Researcher: The target is a DUF3848 domain-containing protein from Clostridia: MTLEQLNTALYEKVYAEQQEFISLLKTMTPENIIQYAYELVIREDILLSLEENDLNAKQCKALLREKKPLDKLFLAWEKHEGEHMNEIRDCIENKANELINAVRVKSERDSR

The starting minibinder is: GPFFIVFILRAVLSSGGDSESQYDAIVAIARPLDRGTNDPDIRRLTRDFLRELRETDSESEQIILLILYLARFFRRLRRRRR

Predicted structure:
Amino acid sequence: MTLEQLNTALYEKVYAEQQEFISLLKTMTPENIIQYAYELVIREDILLSLEENDLNAKQCKALLREKKPLDKLFLAWEKHEGEHMNEIRDCIENKANELINAVRVKSERDSR
Amino acid sequence: GPFFIVFILRAVLSSGGDSESQYDAIVAIARPLDRGTNDPDIRRLTRDFLRELRETDSESEQIILLILYLARFFRRLRRRRR
């Protein structure tokens, strides 16, 4: 298969998986569907990203081997989002520690 | 982002108890979004959404269509700013 054919096959597989998820949601009440709104939005963003951006042949083949590649990609997004929030926390803590150290150095110099 | 979408969805559910009332609430959200832009992709997205919505006769399907529309709408707004 060409690289273009691989990316098309991957998109079509992920699209079909999204349609299965939507079909499940259609069996629920509107109130219950809203509990899945975040997941549905992210799944849609992943699908649109695959439509807009090509992956290399190894990446396409790896995802095509999965039974539910969209589920896998969503879980990877959730993990990435959790790691991003940890990075924000680290940035806040590092800046606070810099400010604490600047005060300590100034205090030590002034007390000499 | 996704939290704005959930807020919108809660407002839509509070306005209706049937598919007709919910349809009217959804149109009231989508119409200003269409009128507030000159982006032809957003106008086409909104027209296609409203056409699909008119052919839908269940509250559950209407909510699903709205979620997908808003996801695509906000994704296109983010792309315009890059």

Modeller: All structures and outcomes here are computed predictions, untested by experiment.

Researcher: The first step is L50R/Y69L on the starting binder. What happens?

Modeller: It is predicted to impair binding, so the start remains the reference, the design each step builds on and is compared with. Binder positions 50, in helix 3, and 69, in helix 4, make no lasting target contact before or after, so contacts don't explain the loss.

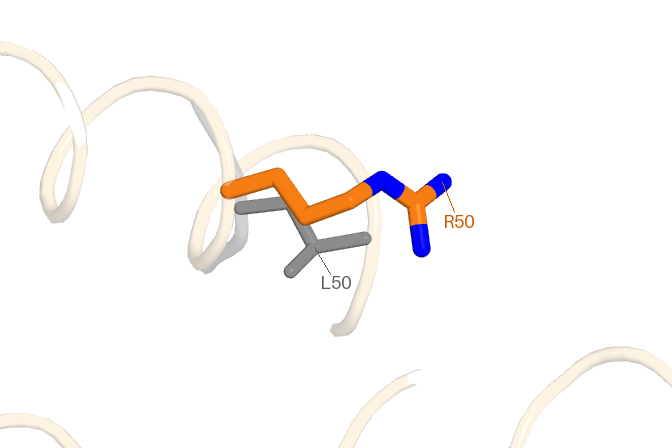
L50R, with the old side chain gray and the new orange; target residues, blue in close-ups, are too distant to appear here. In every panel, a dashed line is a polar contact in that particular model; the text goes by what most predictions agree on, which may be fewer bonds.

Researcher: What about L68A/A71I, in helix 4?

Modeller: That is predicted to diminish binding sharply. Binder Leu68 rests against target Leu40 and Glu44, which alanine fails to reach. Ile71 meets target Val41 and Glu44 as Ala71 does, but binder Arg72 loses its salt bridge to Glu44, and Arg75 finds new partners. A hollow beside added bulk may unsettle the helix.

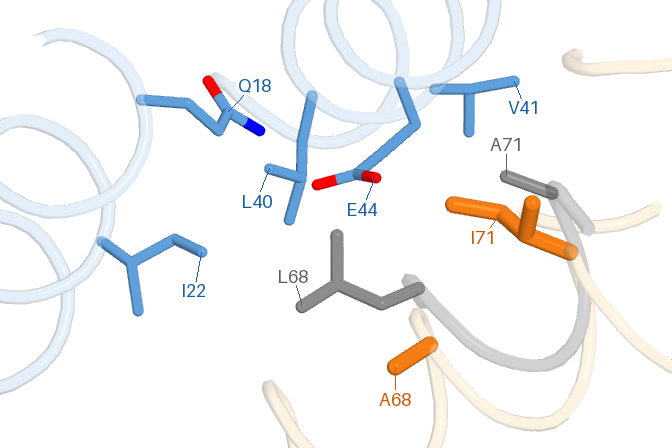
L68A/A71I with target Leu40, Val41 and Glu44.

Researcher: And L13K/I64W?

Modeller: This pair is predicted to impair binding severely. In helix 1, binder Leu13 covers target Pro30, Glu31 and Ile34, while Ile64 in helix 4 sits against target Leu25, Lys26 and Ile33. The changed binder cannot be placed reliably, so its contacts are unknown. A charge or a large ring may fit these largely nonpolar patches poorly.

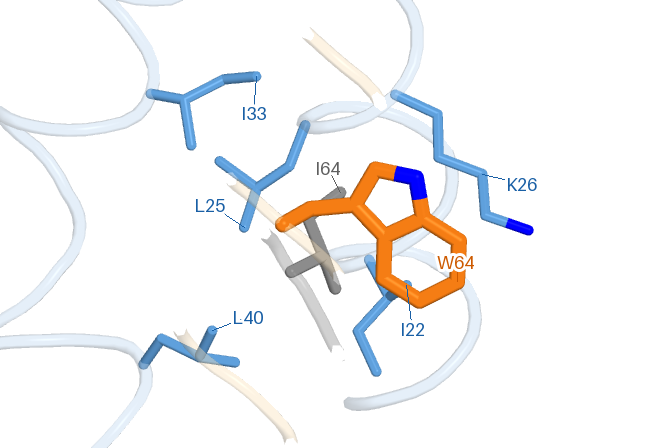
I64W with target Leu25, Lys26 and Ile33.

Researcher: How does I5V/E61R fare?

Modeller: It is predicted to diminish binding. Binder position 5 keeps touching target Val41 with a smaller side chain. Binder Glu61 lies against target Lys26, and arginine puts a like charge near that lysine. Repulsion is plausible, though the effects of the two changes can't be separated.

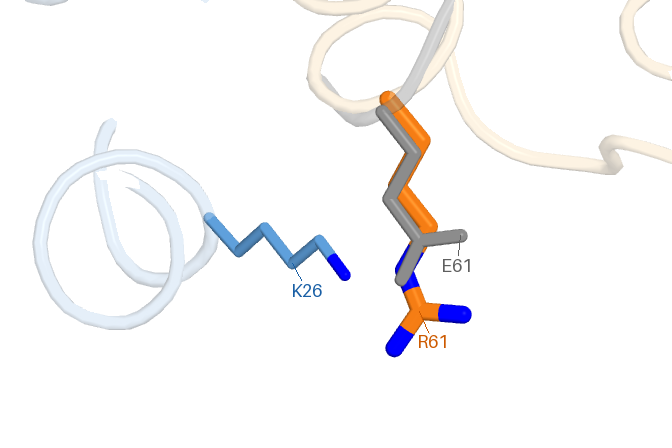
E61R with target Lys26.

Researcher: What does L68V/R79A do?

Modeller: The step is predicted to impair binding. Binder Val68 keeps target Glu44 but no longer reaches Leu40. Further along helix 4, Ala79 gives up arginine's salt bridge to target Glu52. Either the thinner hydrophobic packing or the missing charge pair could be responsible.

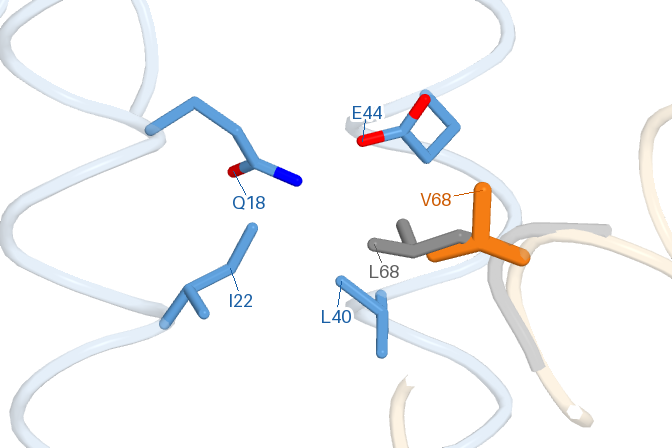
L68V with target Ile22, Leu40 and Glu44.

Researcher: And I63L/I64V, side by side in helix 4?

Modeller: Together they are predicted to boost binding, and this becomes the reference. Binder Ile63 touches only target Ile33, whereas Leu63 spans Pro30, Ile33 and Ile34. Val64 retains target Leu25, Lys26 and Ile33, and binder Leu68 gains target Ile22. Leucine branches further from the backbone, which may help it cover this nonpolar patch, though the smaller valine could also contribute.

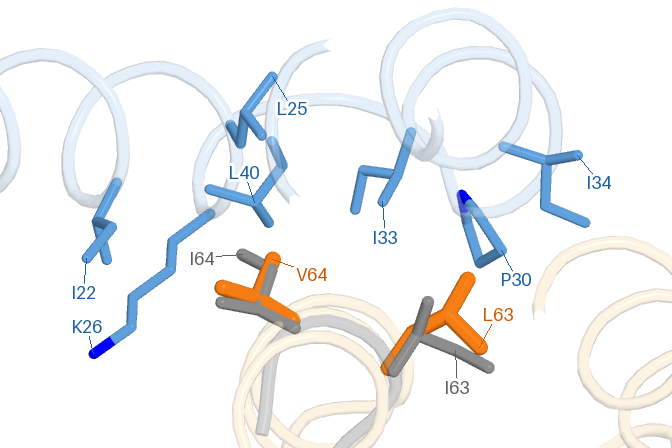
I63L/I64V with target Leu25, Lys26, Pro30, Ile33 and Ile34.

Researcher: What comes of E61R/R75F?

Modeller: Predicted binding is about the same, so the reference stays. Binder Arg75 touches target Leu48 and pairs with Glu52. Phenylalanine trades that salt bridge for packing along target Asp45, Leu48, Ser49 and Glu52. Binder Arg61 now rests on target Lys26, so any repulsion there is apparently modest or offset.

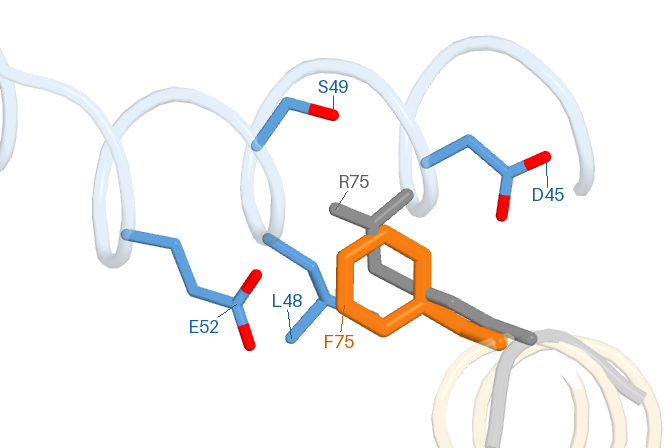
R75F with target Asp45, Leu48, Ser49 and Glu52.

Researcher: How about V6S/L63M?

Modeller: It leaves predicted binding essentially unchanged and isn't kept. Binder Met63 covers target Pro30, Ile33 and Ile34 as leucine does, suggesting that another flexible hydrophobic residue can serve. In helix 1, Val6 only grazes target Ile34 and Ala37, so serine has little to lose, although binder Pro2 and Ile5 also slip off target Val41.

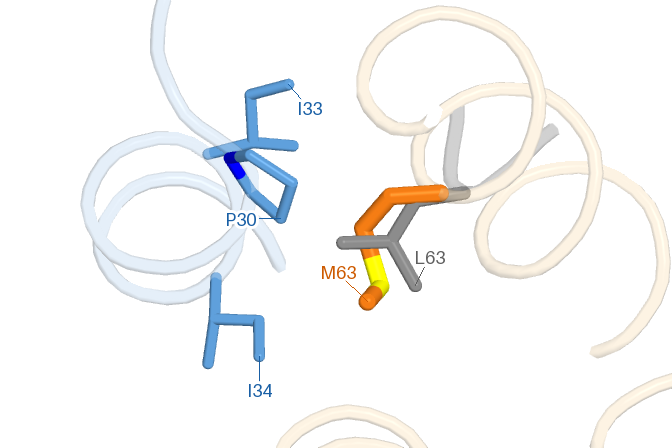
L63M with target Pro30, Ile33 and Ile34.

Researcher: What is the effect of F3H/R75H?

Modeller: It is predicted to improve binding, and both changes join the reference. In helix 1, His3 settles against target Tyr38, where Phe3 has no stable contact. Binder His75 keeps target Leu48 and replaces the salt bridge to Glu52 with packing and a hydrogen bond. A polar ring plausibly suits a site with a leucine beside an acid, but either histidine could account for the gain.

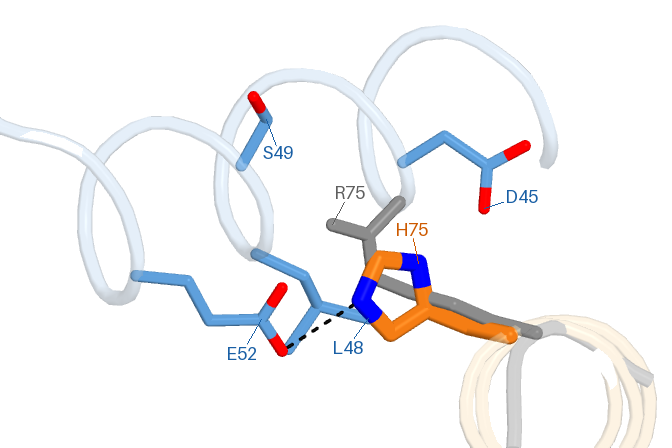
R75H with target Leu48 and Glu52.

Researcher: And S58T/R79K?

Modeller: Predicted binding holds level, and the reference stands. Binder position 58, in a loop, has no persistent target contact with either side chain. Lys79 reproduces arginine's packing and salt bridge with target Glu52, so either positive residue seems adequate.

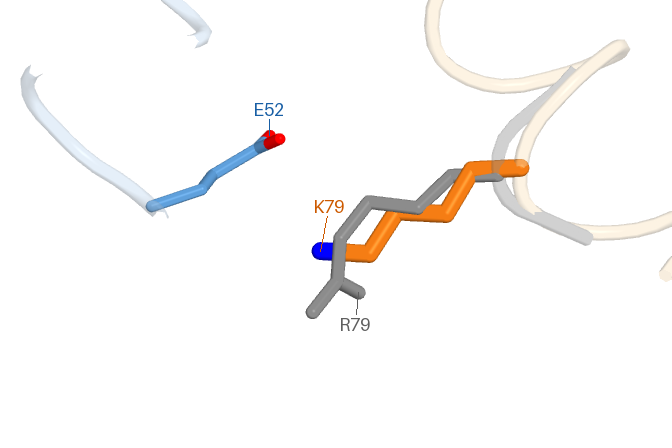
R79K with target Glu52.

Researcher: What about L9A/R79K?

Modeller: This step is predicted to boost binding, and both changes carry forward. Binder Leu9, in helix 1, presses on target Ile34, which alanine merely brushes, while binder Val6 now packs against target Ala37 and Tyr38. Lys79 keeps the bridge to target Glu52. Since R79K makes no evident difference alongside S58T, L9A is the likelier cause, perhaps by letting helix 1 sit closer.

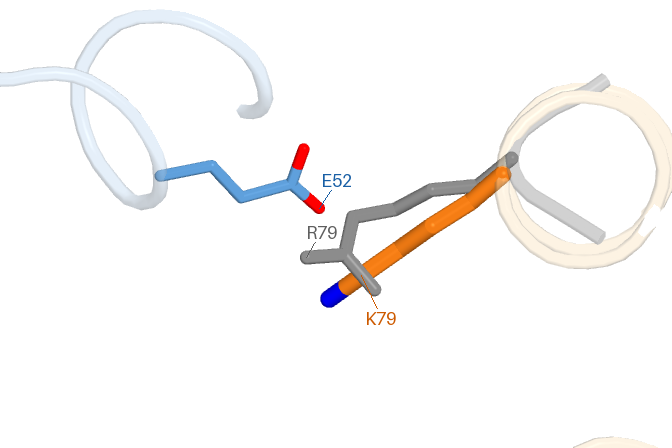
R79K with target Glu52.

Researcher: How does V6I/R78K turn out?

Modeller: No real shift in binding is predicted, so neither change is kept. Binder Ile6 meets target Ala37 and Tyr38 just as valine does. In helix 4, Lys78 loses arginine's salt bridge to target Asp45, which suggests that this pairing is dispensable or its loss compensated.

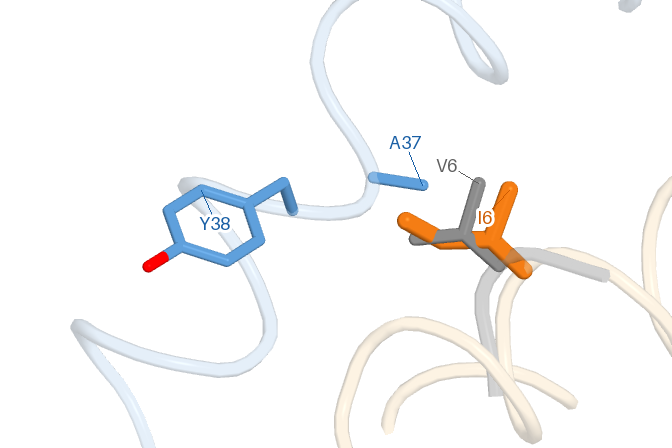
V6I with target Ala37 and Tyr38.

Researcher: And P2F/R10F, both in helix 1?

Modeller: They are predicted to diminish binding greatly. Binder Pro2 fits against target Tyr38, Val41 and Ile42, and phenylalanine exchanges Ile42 for Ala37. Position 10 touches target Ile34 either way. Meanwhile, binder His3 loses target Tyr38, and Val6 loses both Ala37 and Tyr38. The ring at position 2 may crowd out its neighbours, though R10F could share the blame.

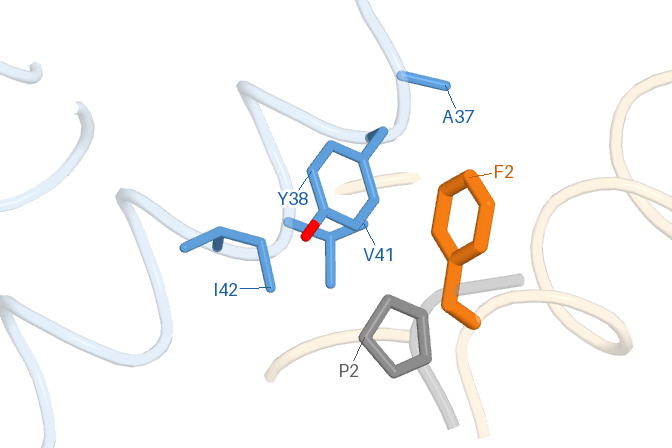
P2F with target Ala37, Tyr38, Val41 and Ile42.

Researcher: What happens with H3F/S60V?

Modeller: The pair is predicted to impair binding. Binder Phe3 keeps the contact with target Tyr38 here. At the start of helix 4, Ser60 hydrogen-bonds to the backbone of target Met28. Valine, lacking a hydroxyl, instead leans on target Lys26, Pro30 and Ile33, and binder Val64 loses target Leu25. The new packing may not repay the lost hydrogen bond, but H3F could matter too.

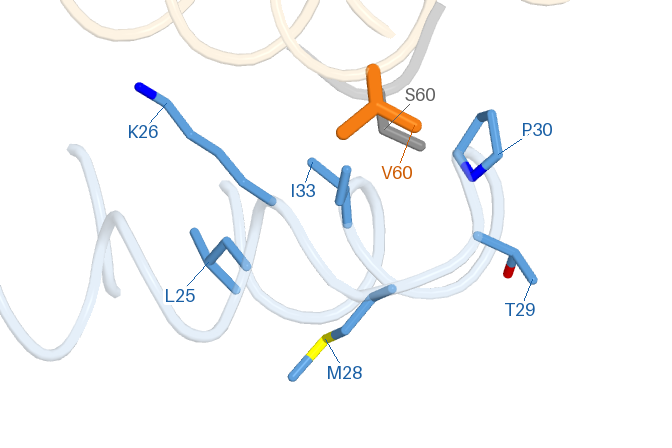
S60V with target Lys26, Met28, Pro30 and Ile33.

Researcher: How about A71L/K79N?

Modeller: That is predicted to impair binding heavily. The binder adopts a different pose, with Leu71 on target Ala37 and Leu40 instead of alanine's Val41 and Glu44. Asn79 loses the salt bridge to target Glu52 and only skims Asp45. Both steps that enlarge binder Ala71 fare badly, suggesting limited room there, although neither isolates it.

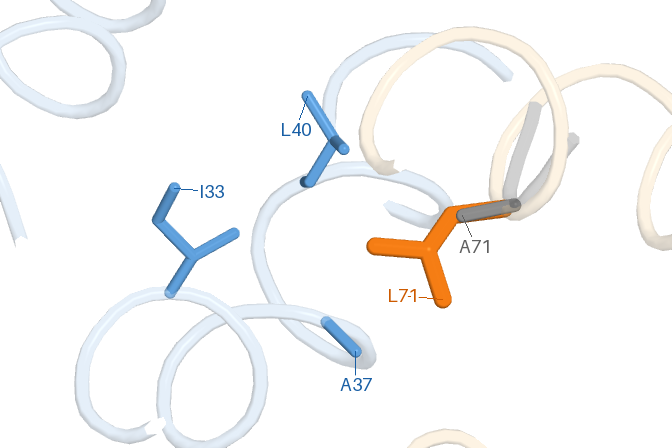
A71L, with the old binder laid onto the new pose, and target Ile33, Ala37 and Leu40.

Researcher: What does P2M/V6L do?

Modeller: Predicted binding stays much the same, and the reference is retained. Binder Met2 preserves proline's contacts with target Tyr38, Val41 and Ile42, perhaps because a flexible chain adapts better than an aromatic ring. Leu6 keeps target Ala37, while both it and binder His3 lose Tyr38 at no apparent net cost.

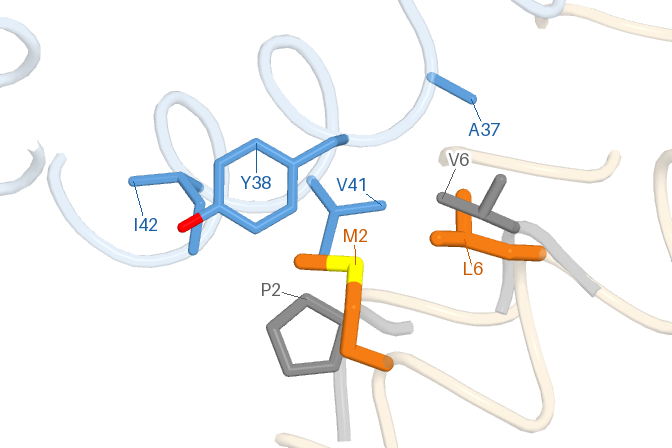
P2M/V6L with target Ala37, Tyr38, Val41 and Ile42.

Researcher: Which design is best overall?

Modeller: The one carrying F3H/L9A/I63L/I64V/R75H/R79K. These changes are predicted to improve binding greatly over the start, and the interface is modelled with confidence. Its sequence is: GPHFIVFIARAVLSSGGDSESQYDAIVAIARPLDRGTNDPDIRRLTRDFLRELRETDSESEQLVLLILYLARFFHRLRKRRR

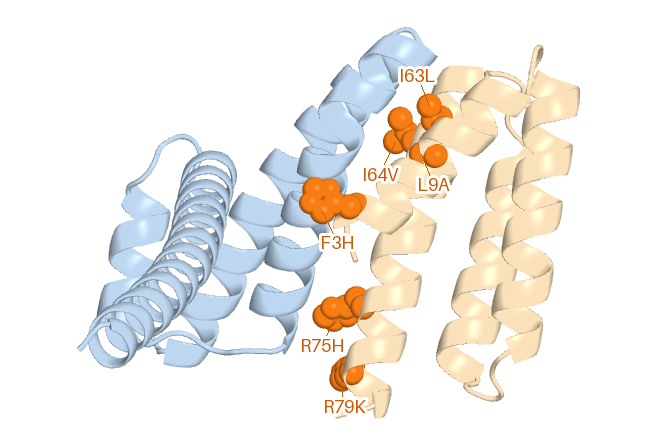
The final complex, with the target pale blue, the binder pale orange and side chains that differ from the start as orange spheres.

Researcher: So what does this target want from a binder?

Modeller: The predictions favor small and medium hydrophobic side chains along two helices. In helix 4, binder Leu63, Val64, Ile67 and Leu68 cover target Ile22, Leu25, Pro30, Ile33, Ile34, Ala37 and Leu40, with little Ala71 against target Val41. In helix 1, they favor proline or methionine at 2, histidine at 3 and aliphatic residues at 5 and 6, around target Ala37, Tyr38, Val41 and Ile42. Alanine suits position 9, and binder Leu13 covers target Pro30 and Glu31.

The favored polar partners are binder Ser60 for the backbone of target Met28, Arg72 for target Glu44, and His75 plus a positive residue at 79 for target Glu52. Binder Arg78's bridge to target Asp45 seems less important.

Because the changes come in pairs, the warnings are inferences. The predictions disfavor bulk at binder position 71, large aromatics at 2 or 64, a charge at 13, a shorter side chain at 68, and giving up the polar contacts at 60 or 79.